User: The target is a DUF4376 domain-containing protein from Mycobacteriaceae: MWGLDAGVAVTDEQLPEEGAIPTVAEWSADGALMVAVDWQGEGLQVQLEPEVTRSWTAEILADRIMRLHRLALMRARAEQRQRVIEEYGTALPTTPGWPSLTDVDEYRHTIDF

The starting design is a 74-residue minibinder: MSVKEKADRLRPAFEKLAREKGFDEVGTKVGVLLMRNSIEEGDERLFRRFFVTFLQMAGLTEEEANKIFDAALS

Modelled complex:
Amino acid sequence: MWGLDAGVAVTDEQLPEEGAIPTVAEWSADGALMVAVDWQGEGLQVQLEPEVTRSWTAEILADRIMRLHRLALMRARAEQRQRVIEEYGTALPTTPGWPSLTDVDEYRHTIDF
Amino acid sequence: MSVKEKADRLRPAFEKLAREKGFDEVGTKVGVLLMRNSIEEGDERLFRRFFVTFLQMAGLTEEEANKIFDAALS
């Protein structure tokens, strides 16, 4: 066990501030592990239930945190790309290298935890 | 300084603080492994983010965690 409660975020805002970039959270299938991040890679949060530290080795847990982080960042960027398209219409330049929602779904398919 | 050298300098400080703040052995290992994985990706921003996030889970403020990060690398 980490000695911490259920990974409650230590940020002190009551609500997202104006101009705050929203985070995207990705969860393990059982809801016991969550990683959240915004499209800039900021606002990183990790939540885990204590039982995952008893059920998963440290190596497995670290790998799974990295994989959920990648998924969350991909989704945050895909959603930001979509917001830009909606705001400026279909004539907007695409951001090279940013994922599509299809790319996110493909990566999510590799997540089996 | 390379990300690897930074990680090597920060690991003892992280392990000491994690133990002092009540992280068990598994939690400390996870933090070390996340820092190592961030090095393998060459991502210094992610490396700092995991360091800071884990110290915040131990009860430090973001400001305190960043100061420790910067001091260990000075």
């Amino acid at each position: 066990m980490w000695g911490l409660d259920a990974g409650v975020a230590v940020t002190d805002e009551q609500l997202p501030e104006e101009g705050a970039i929203p985070t995207v959270a990705e969860w393990s299938a059982d809801g016991a592990l969550m990683v959240a991040v915004d499209w800039q890679g900021e606002g990183l949060q990790v939540q885990l239930e204590p039982e995952v530290t008893r059920s998963w080795t440290a190596e497995i847990l670290a790998d799974r945190i990295m994989r959920l982080h990648r998924l969350a960042l991909m989704r945050a960027r895909a959603e930001q790309r979509q917001r830009v398209i909606e705001e400026y219409g279909t004539a907007l330049p695409t951001t090279p290298g940013w994922p599509s929602l299809t790319d996110v779904d493909e990566y999510r398919h590799t997540i089996d935890f | 300084m390379s990300v690897k050298e930074k990680a090597d300098r920060l690991r003892p400080a992280f392990e000491k603080l994690a133990r002092e703040k009540g992280f068990d052995e598994v939690g400390t290992k996870v933090g070390v492994l996340l820092m190592r994985n961030s090095i393998e990706e060459g991502d210094e921003r992610l490396f700092r983010r995991f360091f800071v996030t884990f110290l915040q889970m131990a009860g430090l403020t973001e400001e305190e965690a960043n100061k420790i990060f910067d001091a260990a690398l000075s």

How does it sit on the target?

Expert: The binder's second helix lays Val30, Leu33 and Leu34 along a target helix, over a patch running from Ala58 to Met66. From its third helix, Leu46 and Phe50 meet the Met66 end of that patch, while Arg45 and Arg49 form salt bridges with Glu42 in a target loop. Every structure and outcome here is computed, and none is measured.

User: What happens to binding when binder Gly27 goes to Val?

Expert: It likely goes up a lot. Glycine only grazes target Trp2, whereas valine brushes target Leu48 and Thr53, and binder Met57 leaves target Leu4. Such light contacts hardly explain the gain, so valine may also steady the second helix by replacing a flexible glycine. This becomes the best design so far.

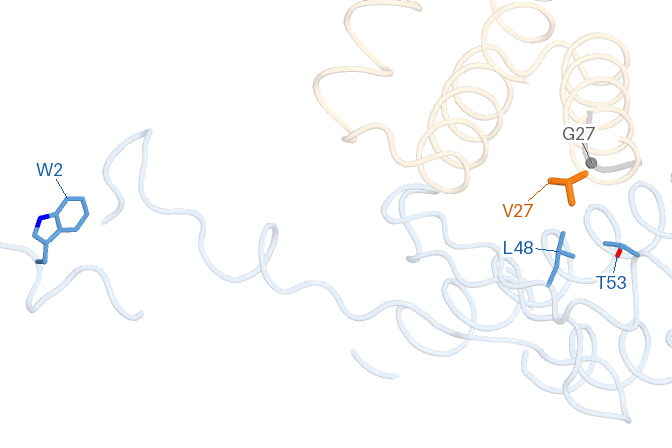
Gly27 to Val, with the old residue gray, the new one orange, and target Trp2, Leu48 and Thr53 blue. Only one of the repeated predictions is pictured each time, with dashes for its possible hydrogen bonds; a bond that most other predictions lack is treated as absent in the text.

User: Building on that, how does Met35 to Thr alter the interaction?

Expert: It is predicted to be greatly diminished. Neither residue keeps contact with the target, though binder Leu46 loses target Met66. Threonine branches close to the backbone and may disturb the second helix or the binder's internal packing. Met35 stays.

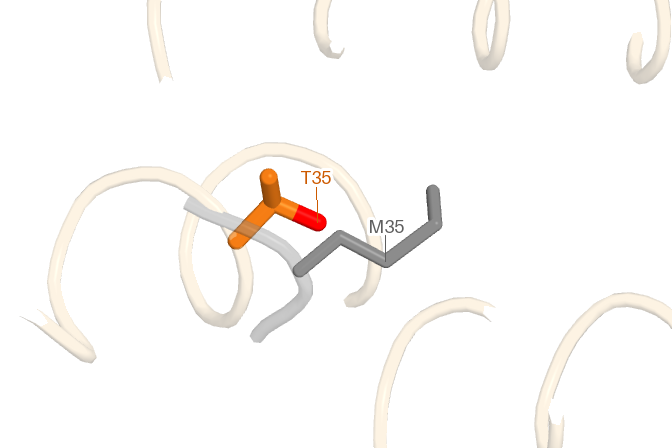
Met35 to Thr, with no target residue near enough to show.

User: Would Asp24 to Asn make the binder better?

Expert: Probably not; it looks unchanged. Both versions of this loop residue just skim target Thr53, suggesting that the negative charge matters little. Asp24 is kept.

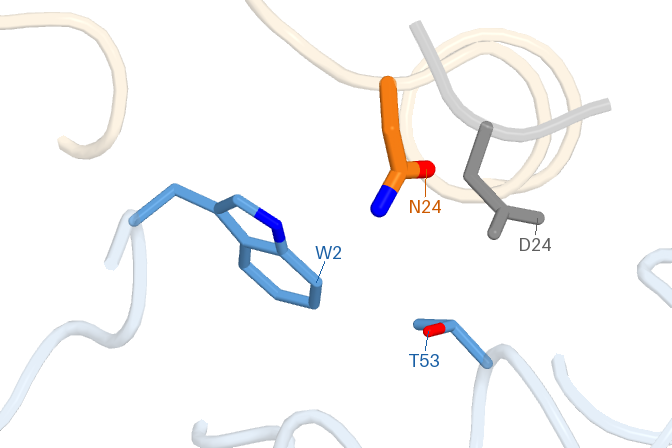
Asp24 to Asn, with target Trp2 and Thr53.

User: Is the mutant with Val27 to Lys and Met35 to Thr stronger or weaker than the best design so far?

Expert: Weaker, by prediction, so it is set aside. Lys27 grazes target Thr53, and Thr35 makes no lasting contact. Binder Phe50 gains target His69 and binder Phe54 gains target Leu48, but binder Leu46 again loses Met66. Thr35 alone fares worse, so lysine may offset some of its cost.

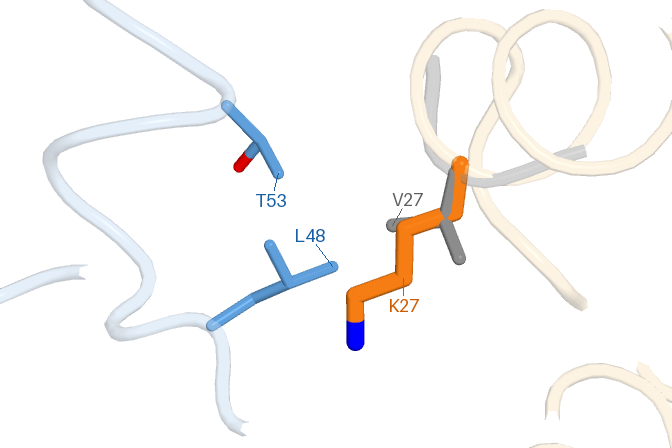
Val27 to Lys, with target Leu48 and Thr53.

User: What happens to binding with Val30 to Glu and Arg49 to Glu?

Expert: It likely drops sharply, and no reliable bound arrangement emerges. Val30 normally rests on target Ala58, Leu61 and Ala62, while Arg49 pairs with target Glu42. Burying a charge and facing one acid with another could both hurt, but their effects cannot be separated.

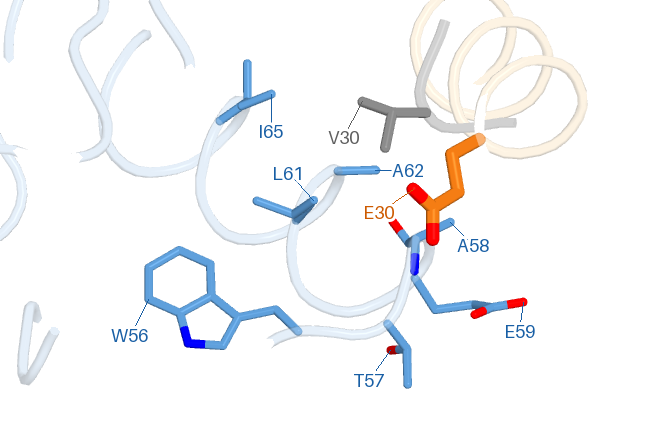
Val30 to Glu, laid onto the earlier design's pose, with target residues including Ala58, Leu61 and Ala62.

User: How does Met57 to Gln alter the interaction?

Expert: It is expected to weaken. On the third helix, methionine lightly touches target Val46, and glutamine instead hydrogen bonds to that residue's backbone. The bond may not repay the cost of drawing a polar group out of water.

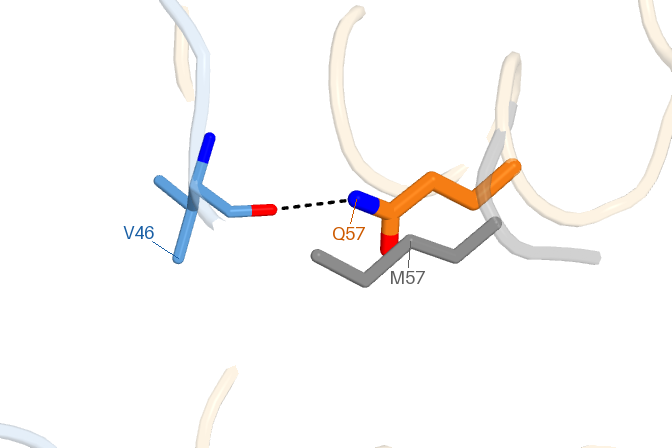
Met57 to Gln, with target Val46.

User: Would Leu34 to Phe improve the binder?

Expert: Probably not; it looks much worse. Leucine fits against target Ala62, Ile65 and Met66, whereas the mutant cannot be placed with confidence. A rigid aromatic ring is plausibly too bulky for the space between the helices.

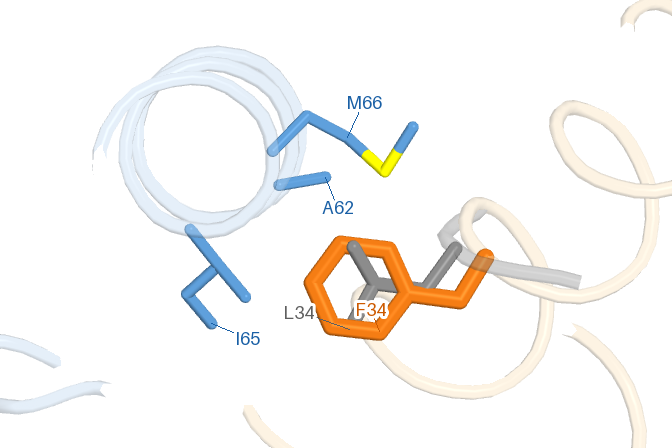
Leu34 to Phe, laid onto the earlier design's pose, with target Ala62, Ile65 and Met66.

User: Does Val26 to Gly give a stronger binder or a weaker one?

Expert: A weaker one, as modelled. Valine, early in the second helix, lies against target Thr53 and Ala58. Glycine has no side chain to maintain that packing and may also loosen the helix.

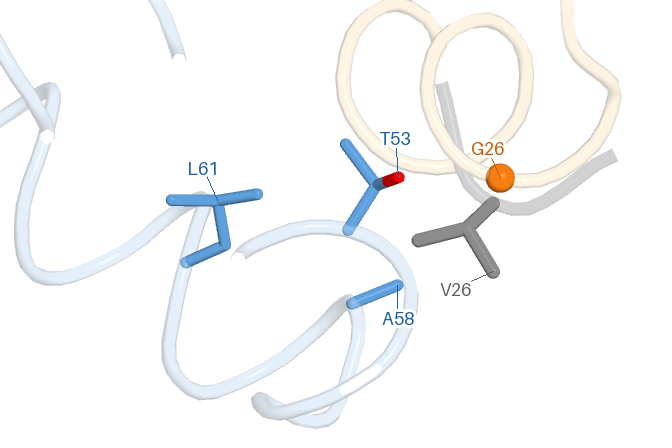
Val26 to Gly, with target Thr53, Ala58 and Leu61.

User: What does Leu46 to Gln do to binding?

Expert: It likely goes down. Leucine covers target Met66 and His69, but glutamine keeps only His69. Binder Phe50 picks up His69 and binder Thr53 meets target Leu44, which apparently does not replace the nonpolar contact with Met66.

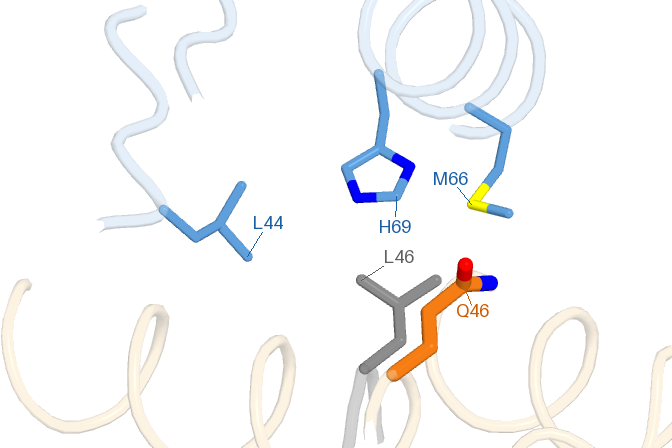
Leu46 to Gln, with target Leu44, Met66 and His69.

User: How does Leu46 to Glu change the interaction?

Expert: It is predicted to be greatly diminished. Glutamate also keeps target His69 and loses Met66. Although binder Arg49 gains target Gly41 and binder Phe50 gains His69, the salt bridge from binder Arg45 to target Glu42 disappears. The added negative charge may upset that pairing, which would explain a larger loss than with glutamine.

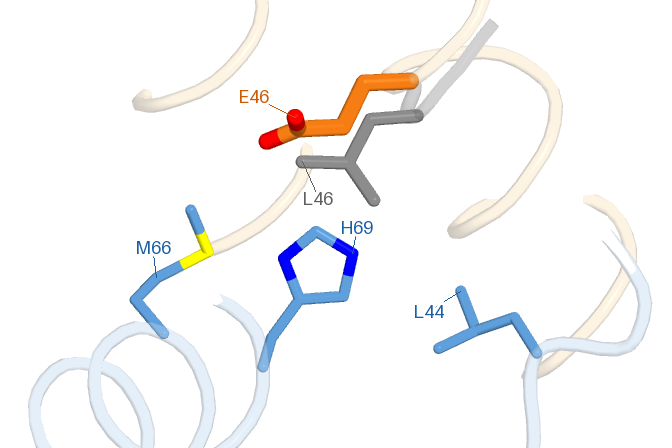
Leu46 to Glu, with target Leu44, Met66 and His69.

User: Would Glu41 to Tyr make the binder better?

Expert: Probably not; it looks far worse. Glutamate, late in the second helix, only skims target Met66, while tyrosine presses against it. The contacts do not explain this loss, and closer packing evidently need not mean a better design.

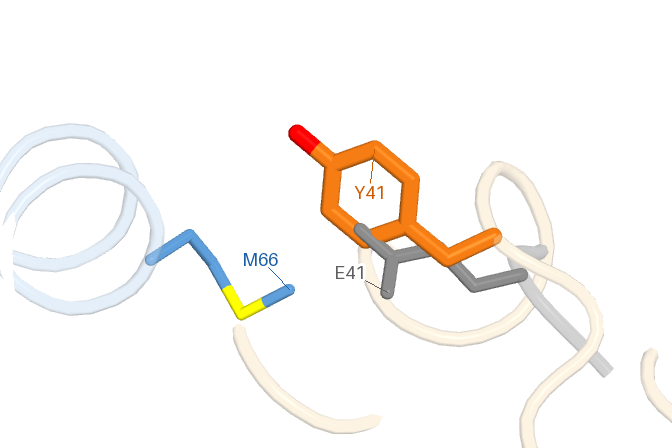
Glu41 to Tyr, with target Met66.

User: Is the mutant with Leu46 to Lys and Phe50 to Val stronger or weaker?

Expert: Much weaker in the prediction, with no dependable placement on the target. The original pair covers target Leu44, Ile65, Met66 and His69. Adding a charge while shrinking the ring to a valine probably undermines this largely nonpolar cluster, though neither mutation can be blamed alone.

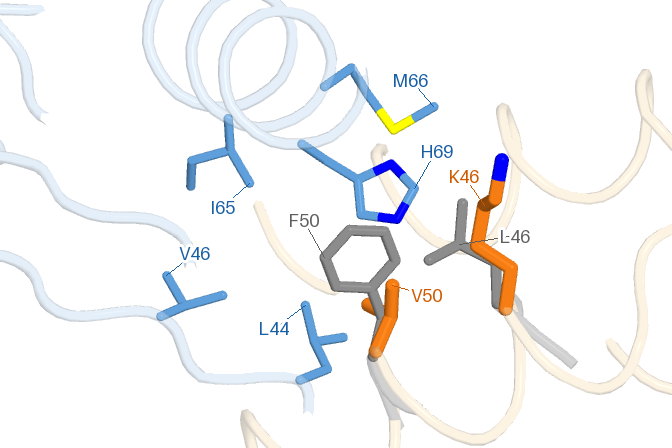
Leu46 to Lys and Phe50 to Val, laid onto the earlier design's pose, with target Leu44, Val46, Ile65, Met66 and His69.

User: What happens to binding with Asn37 to Val?

Expert: It likely falls. Both residues reach target Met66 from the second helix, and binder Arg49 gains target Gly41, so the contacts offer no clear cause. Valine's short shape, branched next to the backbone, may suit this helical position poorly.

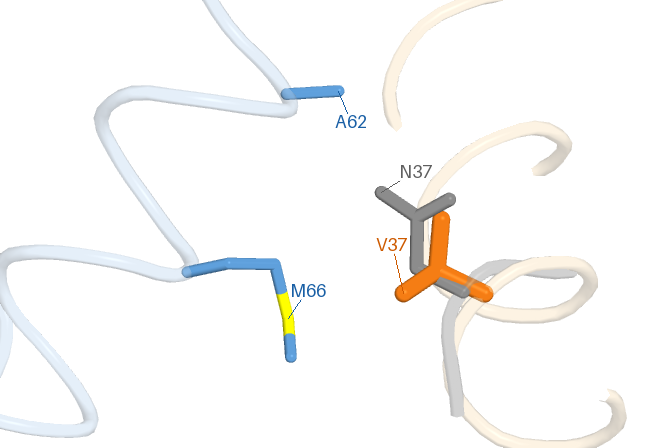
Asn37 to Val, with target Ala62 and Met66.

User: How do Val30 to Asp and Leu34 to Met together alter the interaction?

Expert: It is expected to weaken severely, and the way the partners meet becomes uncertain. The original residues span target Ala58, Leu61, Ala62, Ile65 and Met66. An acid on that nonpolar surface is a plausible cause, as with Glu30, but neither mutant isolates position 30.

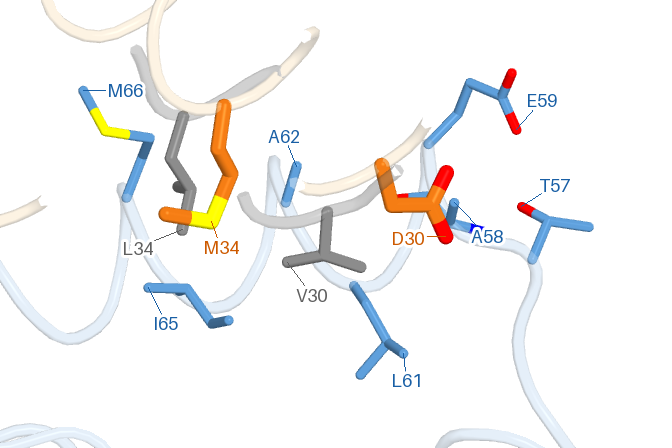
Val30 to Asp and Leu34 to Met, laid onto the earlier design's pose, with target residues including Ala58, Leu61, Ala62, Ile65 and Met66.

User: Would Asp24 to Tyr improve the binder?

Expert: Probably not; it looks much worse. The faint contact with target Thr53 vanishes, which seems too little to account for it. Since asparagine is tolerated, the loop may need a small polar residue to hold its shape.

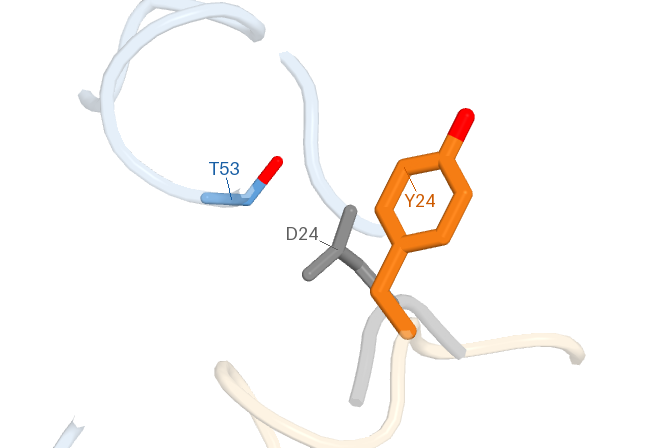
Asp24 to Tyr, with the old binder laid onto the new pose, and target Thr53.

User: Do Leu17 to Ala and Val27 to Lys give a stronger binder or a weaker one?

Expert: A stronger one, by prediction. Lys27 lies against target Leu48 and Thr53, which valine only brushes, while position 17 on the first helix has no lasting target contact either way. Binder Arg49, Phe54 and Met57 gain target Gly41, Val46 and Leu48 respectively, though binder Leu46 loses Met66. Lysine's long hydrocarbon stem may supply useful reach, but the credit belongs to the pair. Both mutations enter the best design so far.

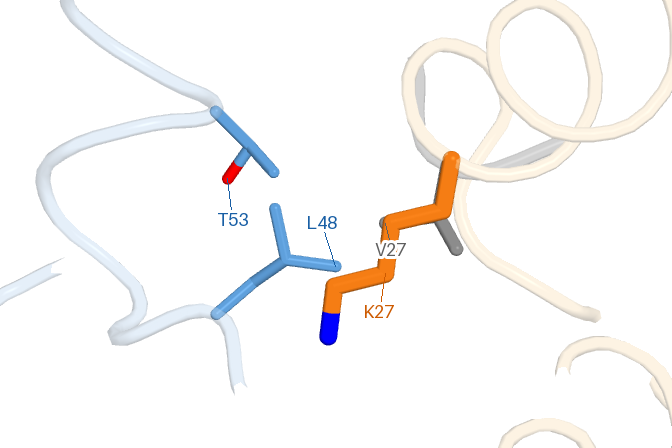
Val27 to Lys, with target Leu48 and Thr53.

User: What happens to binding on adding Ala7 to Val and Leu34 to Val?

Expert: It likely stays put. Position 7, on the first helix, remains out of steady contact, and Val34 keeps leucine's contacts with target Ala62, Ile65 and Met66. A smaller aliphatic residue seems acceptable there, at least alongside Val7. Neither mutation is carried forward.

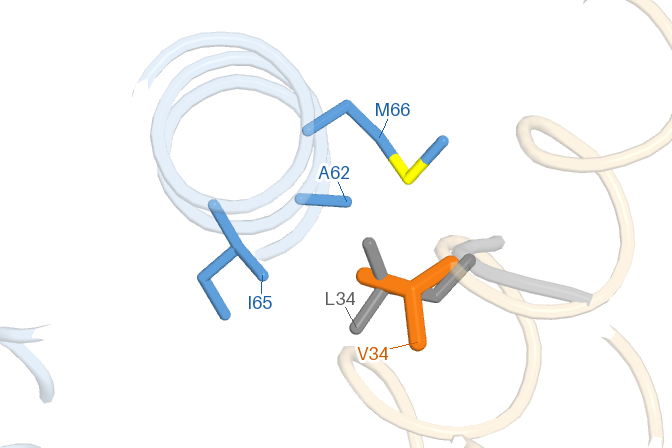
Leu34 to Val, with target Ala62, Ile65 and Met66.

User: How does Phe54 to Met alter the interaction?

Expert: It leaves the predicted interaction about the same. Phenylalanine, on the third helix, rests on target strand residues Val46 and Leu48. Methionine holds neither, and binder Arg49 slips off target Leu44, so these contacts seem to contribute little here. Phe54 stays.

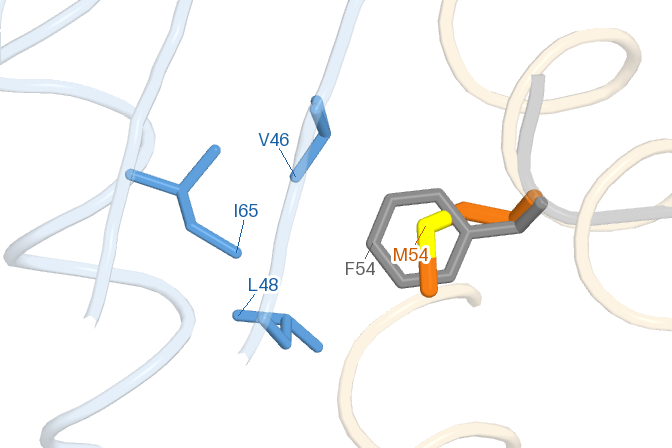
Phe54 to Met, with target Val46, Leu48 and Ile65.

User: Would Asn37 to Leu make the binder better?

Expert: Probably, yes. In the best design so far, asparagine only grazes target Ala62 and Met66. Leucine settles onto both, and binder Leu46 regains Met66. Valine's poorer showing suggests that being nonpolar is not enough, and leucine's longer reach and better fit to a helix may be what counts. The mutation is kept.

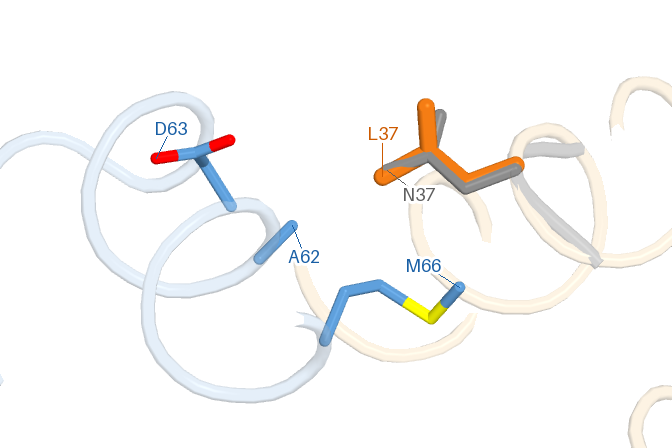
Asn37 to Leu, with target Ala62, Asp63 and Met66.

User: Which design is best overall?

Expert: The one that differs from the start by Leu17 to Ala, Gly27 to Lys and Asn37 to Leu. It is predicted to bind far better than the starting design, with a confidently modelled interface.

Its sequence is: MSVKEKADRLRPAFEKAAREKGFDEVKTKVGVLLMRLSIEEGDERLFRRFFVTFLQMAGLTEEEANKIFDAALS

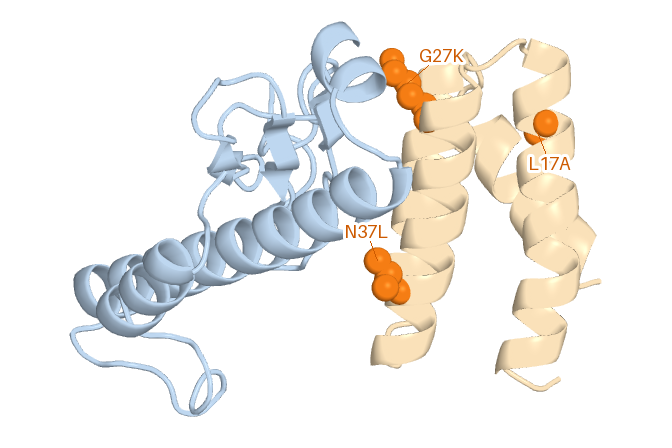
The whole final complex, with the target pale blue, the binder pale orange, and side chains that differ from the start as orange spheres.

User: What does this target want from a binder?

Expert: The predictions favor a nonpolar helical face against target Ala58, Leu61, Ala62, Ile65 and Met66. Binder Val30, Leu33, Leu34 and Leu37 supply it, with a modest aliphatic side chain at 34 and leucine's reach at 37. Binder Val26 and Lys27 extend the face to target Thr53.

On the third helix, they favor hydrophobic Leu46 and Phe50 around target Met66, with positive Arg45 and Arg49 facing target Glu42. Binder position 54 accepts phenylalanine or methionine, while 57 does better with methionine than glutamine.

They disfavor glycine at binder positions 26 and 27, phenylalanine at 34, valine at 37, and polar or charged residues at 46. Acids at 30 or 49 and a smaller residue at 50 also look risky, though that evidence comes only from paired mutations. Even positions with little or no target contact matter, so the predictions favor keeping a small polar residue at 24, methionine at 35, and glutamate over tyrosine at 41.